Designing an antibody against a Planctomycetota FHA domain

How does an antibody hold a surface where exposed hydrophobic side chains lie beside acidic ones? Nonpolar groups gain from being covered, but a carboxylate gives up its water reluctantly unless it is offered hydrogen bonds or a positive charge in return. This site on an FHA domain-containing protein from Planctomycetota poses both problems at once.

The target sequence is: MARLILKSAVFAEGDIELSEFDLPVTLGRSHRADITINDLLLSRIHAKIGLGANGGFEIIDNESTNLTIVNNQDIDRVRLKTGDCILLGDTEIFVEIDAPEIDTHEKTTRELPLLNPREPVDPQ

The starting antibody Fv is: VH: QVQLVQSGAEVKKPGSSVKVSCKAFGGSINNYSISWVRQAPGQGLEWMGRIVPLYNYTNYAQKFQGRVTLIADKSTNTAYMELSSLRSEDTAVYYCAGQDLKERGRRLEIWGQGTMVTVSS VL: DIQMTQSPSSLSASVGDRVTITCRASQGINNRLAWYQQKPEKAPKSLIYAASTLQSGVPSRFSGSGSGTDFTLTISSLQPEDFATYYCQQSRRGPFTFGGGTKVEIK

Modelled complex:
Amino acid sequence: MARLILKSAVFAEGDIELSEFDLPVTLGRSHRADITINDLLLSRIHAKIGLGANGGFEIIDNESTNLTIVNNQDIDRVRLKTGDCILLGDTEIFVEIDAPEIDTHEKTTRELPLLNPREPVDPQ
Amino acid sequence: QVQLVQSGAEVKKPGSSVKVSCKAFGGSINNYSISWVRQAPGQGLEWMGRIVPLYNYTNYAQKFQGRVTLIADKSTNTAYMELSSLRSEDTAVYYCAGQDLKERGRRLEIWGQGTMVTVSS
Amino acid sequence: DIQMTQSPSSLSASVGDRVTITCRASQGINNRLAWYQQKPEKAPKSLIYAASTLQSGVPSRFSGSGSGTDFTLTISSLQPEDFATYYCQQSRRGPFTFGGGTKVEIK
């Protein structure tokens, strides 16, 4: 089961991890959104994350005032991938998609050098 | 208060590469987004790209895509900008500039002193 | 890319004058605009962000206004230390482009 990991400096309780069973999930300024982001430039319900037709995670703009930006492009709907940056208002959210280990986690593919390997945070 | 200190001036031949360092003092580079901005003699500021070490994120201006590589070394608290296939038009002062990830309002808050890179035959 | 157009490209003014510099974005950027001051042979310094928020330690004679596409930096009473080049920068979406700069010269 693939997992979508959302990372942002604004997430006080750490990264947000989602599976297909958590979807759809809304993001917005309102407490009615599933993920509330305290940013005045967000619409109350700004965007949603759902499962696309081919089983990937996608983000969909919910007719927001300030639009949803993924990798510097305004989007209506886009499939997310590891390394994407979502910009909602002034809030940046960084994407990681974690594939299940049970299917094809071989040494050669895991040794794929450095697809931006995740490093532990140590603010020392 | 964090300070960014850059490596010294360099003179390079066309076709070579340069690697400019940007060392942080007084705080971890993991707390910052680090942008690279250049300024050709007598010209304005040009944004080149950005690295966010904490999230292993890089983004480059399309003009530099394929020639620039941004790197962070957390063990030495140092960011690097490598620019390859140098041309005379790459002669400029190169700045690193940072913003604290927890601060609201996007801007380049702290700046290194700049590194002059001269590309000549 | 979002183009940022500053005007004027240069100006001369006397100490005590009110100075106004404008910056226009090629498309709407909300309030995602910053202003920088750069003195000769020095790195730029942040003055204003979010169009109108003064960076800590910046004198109150500096102010910013505008939203959308049209922005203004104002120096209410020009001082000798304000001789510099001023740049705007948008942060709405990458690449985070700068304006061409405005050189302020003291008469």

All structures and outcomes here come from a structure prediction model rather than experiment, so real binding may differ. The prefixes H: and L: mark the antibody's heavy and light chains, and target residues have no prefix. Numbering runs sequentially along each chain and follows no antibody scheme.

At the start, H:V52, H:Y55 and H:Y57 gather around F94 on a target strand, while H:R50 and H:R106 form salt bridges with E92. In the target's loops, D90 pairs with L:R32 and D74 with L:R93. Each candidate is made from the running best, initially this design, and compared with it.

1. What happens with H:Y55K, in CDR-H2? Predicted binding is greatly reduced, and the starting design stays. The tyrosine lies against K7, S8 and F94 and hydrogen-bonds to the backbone of A9. With lysine, the antibody cannot be placed reliably, so the new contacts are unknown. Losing the ring while bringing a positive charge near K7 is a plausible cause.

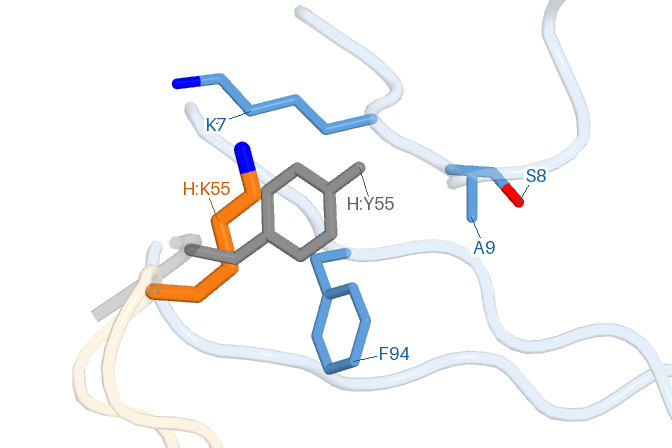
H:Y55K is shown with the old side chain in gray, the new one in orange, and target residues K7, S8, A9 and F94 in blue. Here and below, any dashes link polar atoms that lie close in one sampled model; the text follows the consensus of the predictions, so the two can differ.

2. How does H:Y55M/H:R104N/L:R92N/L:R93I fare, spanning CDR-H2, CDR-H3 and CDR-L3? It is predicted to weaken binding and is set aside. Methionine still meets K7, S8 and F94 but lacks the hydrogen bond to A9. L:I93 rests against N72 and cannot form the salt bridge to D74, L:N92 loses a bond to the N66 backbone, and H:N104 only grazes the target. The antibody also shifts, separating L:R32 from D90. Lost polar contacts may explain the result, but no single replacement can be blamed.

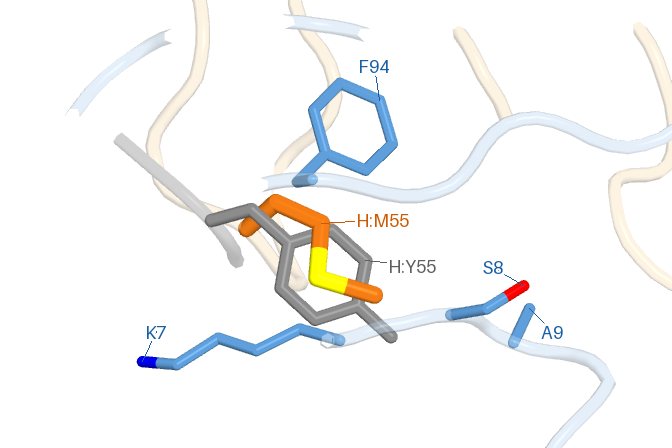
H:Y55M is shown with target residues K7, S8, A9 and F94.

3. What does H:R104Q do by itself in CDR-H3? It is predicted to improve binding, and this candidate becomes the running best. The arginine has no steady partner on the target, whereas glutamine hydrogen-bonds to the backbone of N38. Next door, the H:G105 backbone gains a bond to D90, although L:R32 no longer lies against that residue. The shorter, neutral amide seems to let CDR-H3 settle against these target loops.

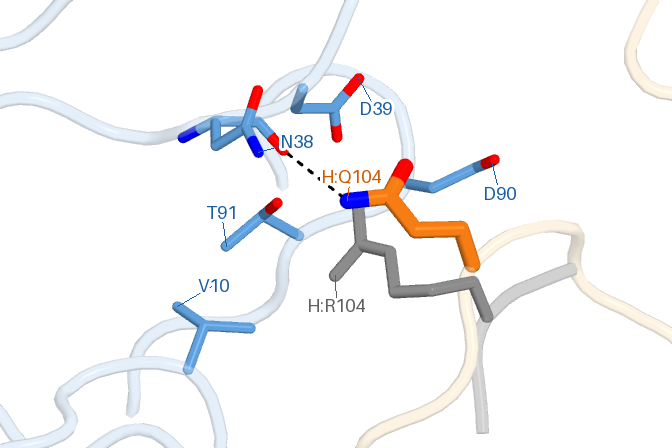
H:R104Q is shown with target residues V10, N38, D39, D90 and T91.

4. And L:R32Y, in CDR-L1? This candidate is predicted to bind more weakly and is not kept. Tyrosine preserves the hydrogen bond to the G89 backbone and leans on that glycine, but gives up the arginine's contact with L41. Elsewhere, H:Q104 gains contact with D39, H:R106 trades D90 for L87, and L:R93 leaves I69. These mixed changes offer no clear explanation.

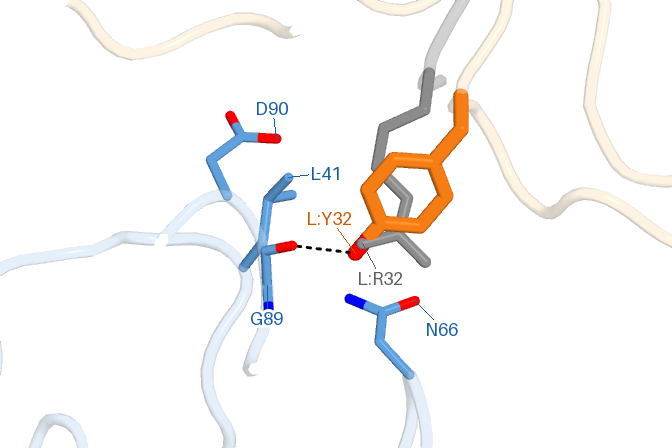
L:R32Y is shown with target residues L41, N66, G89 and D90.

5. What should we expect from H:V52I/H:E103S/L:R93D/L:G94I, in CDR-H2, CDR-H3 and CDR-L3? Predicted binding is improved, and all four replacements enter the running best. H:I52 meets F94 as valine does, with a little more hydrocarbon, while H:S103 removes a negative charge at a position with no steady contact. L:D93 stays against N72 but surrenders the arginine's other contacts, including the salt bridge to D74. L:I94 retains the backbone hydrogen bond to N72. Further off, H:Y55 and H:Y57 gain bonds to the backbones of S8 and G83, respectively, and H:L101 reaches A9, while contacts with C85 and L41 and the bond from H:N59 to N72 disappear. In the resulting design D74 still has a partner, L:R92, which may soften the charge reversal beside it. The credit belongs to the whole set.

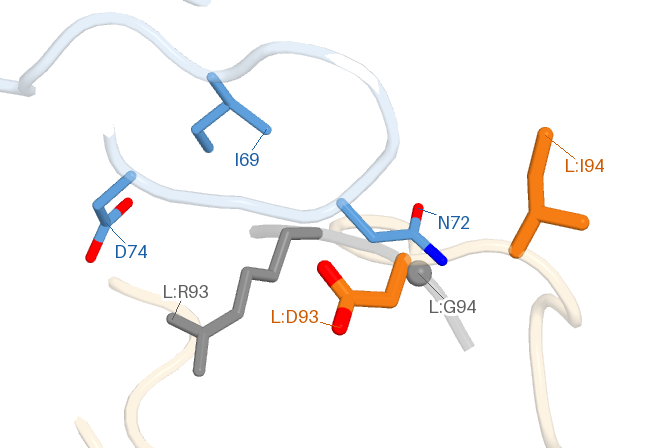
L:R93D/L:G94I is shown with target residues I69, N72 and D74.

6. What follows from H:I52Y, in CDR-H2? It is predicted to impair binding severely, so isoleucine stays. The model finds no dependable arrangement for this complex. Valine and isoleucine both fit against F94, which suggests that the space suits a compact, branched side chain and cannot accommodate a long phenolic one.

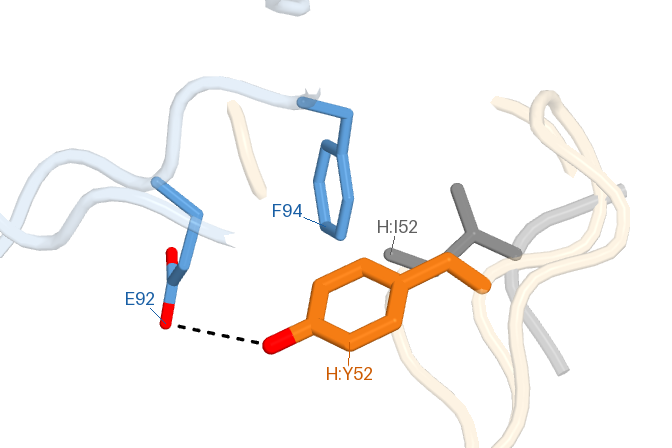
H:I52Y is shown with target residues E92 and F94.

7. How does the design respond to H:Q104K, in CDR-H3? Predicted binding is reduced, and glutamine is retained. In the running best, H:Q104 nestles against D39 and L40, hydrogen-bonding to D39, D90 and the L40 backbone. Lysine merely brushes N38, while H:L101 and H:K102 lose touch with A9 and H:Y55 loses its bond to S8. An amide can both donate and accept hydrogen bonds, and its fit appears to matter more here than a charge opposite the acids.

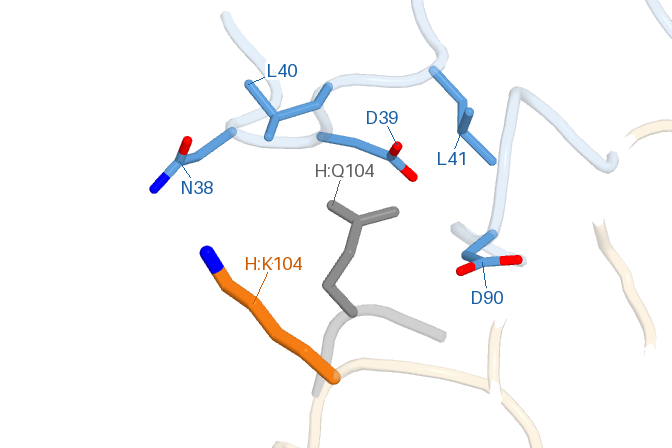
H:Q104K is shown with target residues N38, D39, L40, L41 and D90.

8. What about H:R106I, further along the same loop? It is predicted to be strongly deleterious and is dropped. Arginine lies along D90 and E92 and forms a salt bridge with the latter. Isoleucine still touches E92 but offers nothing to its charge, which probably makes the carboxylate costly to cover. The bonds from CDR-H2 to S8 and G83 also vanish, as does the contact between H:L101 and A9.

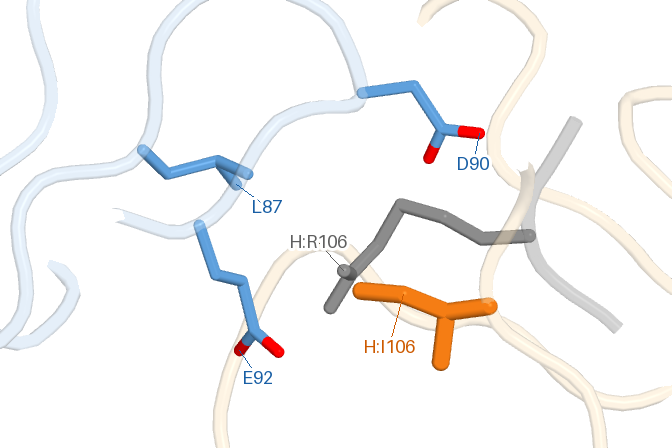
H:R106I is shown with target residues L87, D90 and E92.

9. Where does H:L54D/H:G105D/L:N31L/L:R92Y lead, with changes in four loops? This candidate is predicted to bind far more weakly, leaving the running best unchanged. Its placement is too uncertain to read, so only the old contacts can guide us. H:L54 and L:N31 just skim A9 and L41, respectively, and the H:G105 backbone bonds to D90. L:R92 touches I69, bonds to the N72 backbone and pairs with D74. Removing that arginine or putting an aspartate near D90 could each be harmful, but their effects cannot be separated.

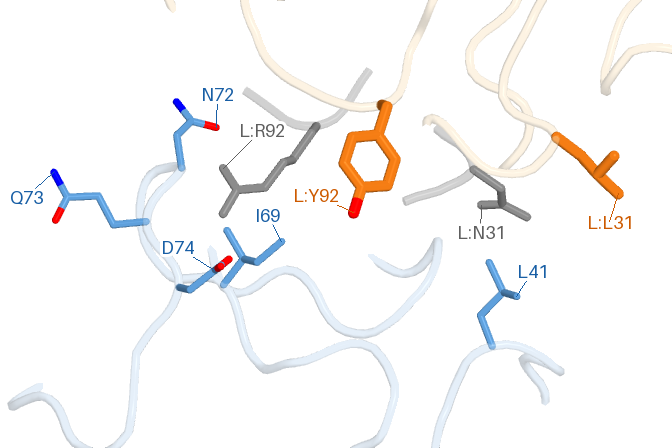
L:R92Y/L:N31L is shown with target residues L41, I69, N72, Q73 and D74.

10. What if CDR-H3 takes an aromatic ring, through H:Q104Y? Predicted binding is sharply reduced, and the replacement is discarded. Tyrosine rests against D39 but reproduces none of glutamine's hydrogen bonds, and a new contact between L:N31 and L41 apparently cannot compensate. Together with arginine and lysine, it points to a position that prefers glutamine's size and hydrogen-bonding geometry.

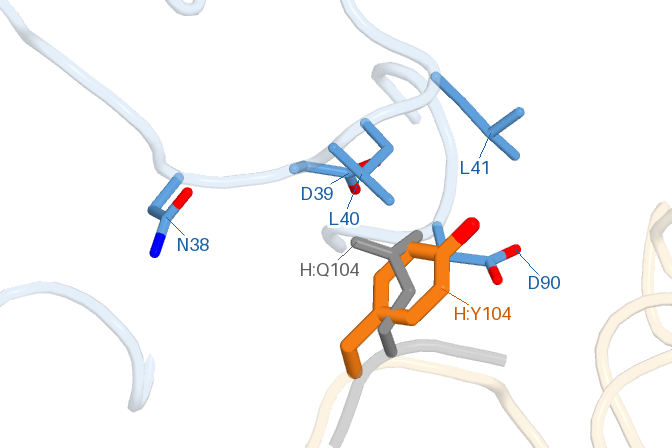
H:Q104Y is shown with target residues N38, D39, L40, L41 and D90.

11. What does L:R32Y do in CDR-L1 of the present running best? Here it is predicted to strengthen binding, and it is carried forward. The arginine now sits against L87 rather than L41. Tyrosine keeps that contact and the bond to the G89 backbone, and also covers G89 itself. H:R106 gains contact with L87, while L:N30 loses its bond to N66. The same replacement is predicted to be deleterious in candidate 4, so its value depends on the replacements from candidate 5. Perhaps there is no longer an L41 contact to forfeit, and the ring can now use the nonpolar surface of L87.

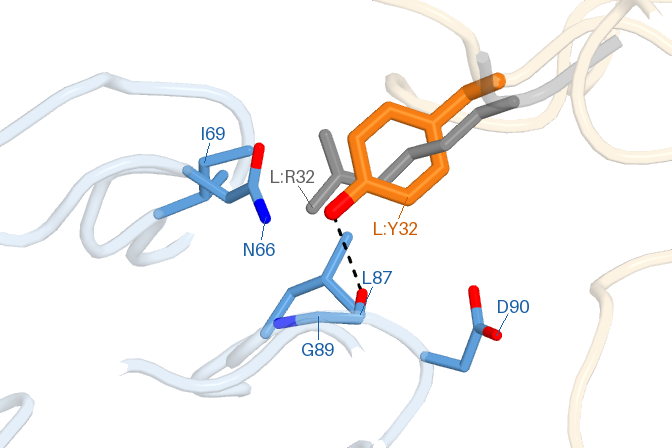
L:R32Y is shown with target residues N66, I69, L87, G89 and D90.

12. How does H:Y57K, in CDR-H2, turn out? It is predicted to impair binding, so tyrosine remains. Lysine still lies against F94, but the hydrogen bond to the G83 backbone is gone. Tyrosine probably suits this spot because it combines a broad nonpolar face with a hydroxyl held at a fixed reach.

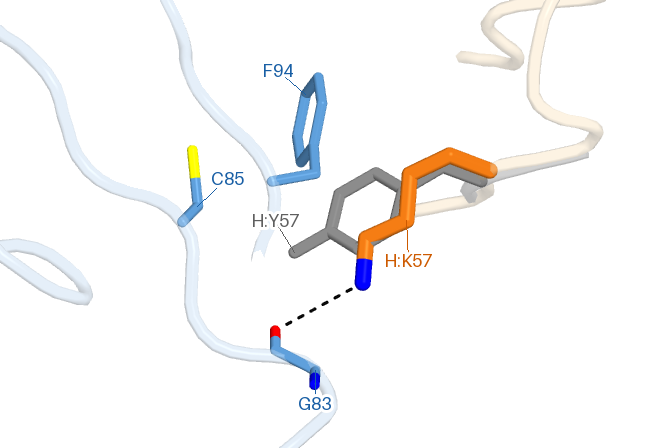
H:Y57K is shown with target residues G83, C85 and F94.

13. And H:R50Y, at the base of that loop? This candidate is predicted to bind much more weakly and is not adopted. Arginine forms a salt bridge with E92, and the tyrosine variant yields no trustworthy complex to inspect. Loss of the charge pair is a likely cause, although the ring may also crowd its neighbours.

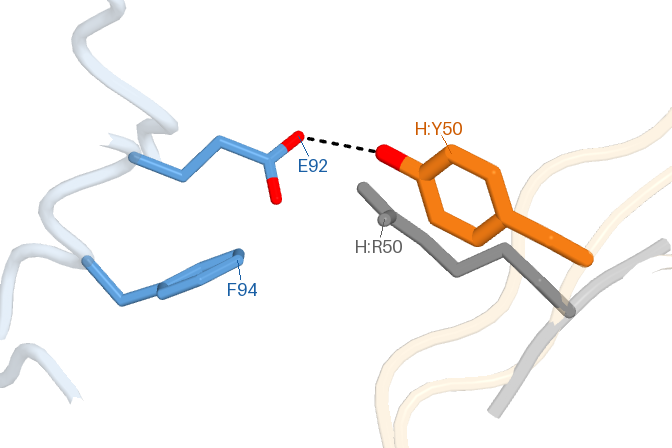
H:R50Y is shown with target residues E92 and F94.

14. What comes of H:L101Y/L:R92N/L:D93E/L:F96Q, in CDR-H3 and CDR-L3? The set is predicted to weaken binding greatly, and the running best stands. Beforehand, H:L101 touches A9, L:R92 engages I69, N72 and D74, L:D93 meets N72, and L:F96 only grazes E92. Afterwards, the model cannot position the antibody with confidence. As in candidate 9, D74 loses its arginine partner, but any of the other replacements could contribute.

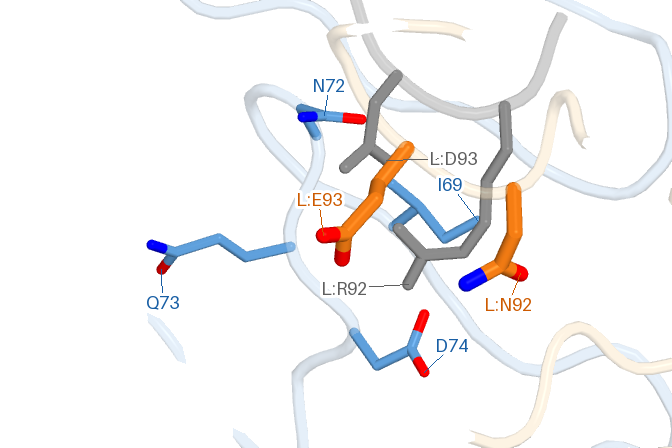
L:R92N/L:D93E is shown with target residues I69, N72, Q73 and D74.

The overall best is candidate 11, which carries H:V52I/H:E103S/H:R104Q/L:R32Y/L:R93D/L:G94I. It is predicted to bind far more tightly than the starting design, and its interface is modelled with confidence.

Its sequence is: VH: QVQLVQSGAEVKKPGSSVKVSCKAFGGSINNYSISWVRQAPGQGLEWMGRIIPLYNYTNYAQKFQGRVTLIADKSTNTAYMELSSLRSEDTAVYYCAGQDLKSQGRRLEIWGQGTMVTVSS VL: DIQMTQSPSSLSASVGDRVTITCRASQGINNYLAWYQQKPEKAPKSLIYAASTLQSGVPSRFSGSGSGTDFTLTISSLQPEDFATYYCQQSRDIPFTFGGGTKVEIK

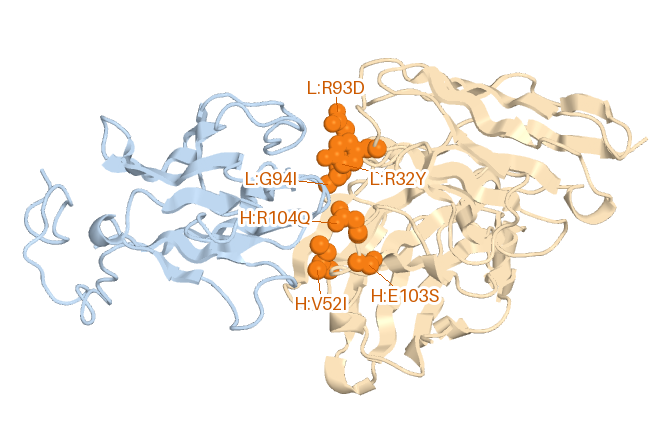
The whole final complex is shown with the target in pale blue, the antibody in pale orange, and side chains that differ from the start as orange spheres.

What, then, does this target want from a binder? Around F94, the predictions favor a compact hydrophobic side chain such as H:I52, accompanied by H:Y55 and H:Y57, which cover nonpolar surface while hydrogen-bonding to the target's backbone. For the acids, they favor arginines H:R50 and H:R106 at E92, and probably L:R92 at D74, although that position is never changed alone. Between D39 and D90 they prefer the neutral amide of H:Q104, supported by the backbone of H:G105. Over L87 and G89 they favor L:Y32, provided the rest of the interface suits it.

The predictions argue against lysine in place of the CDR-H2 tyrosines, against a bulky ring in place of H:I52 or H:Q104, and against taking either arginine away from E92. They also discourage choosing a positive charge simply because acids are near, since between D39 and D90 glutamine is predicted to bind more tightly than either lysine or arginine.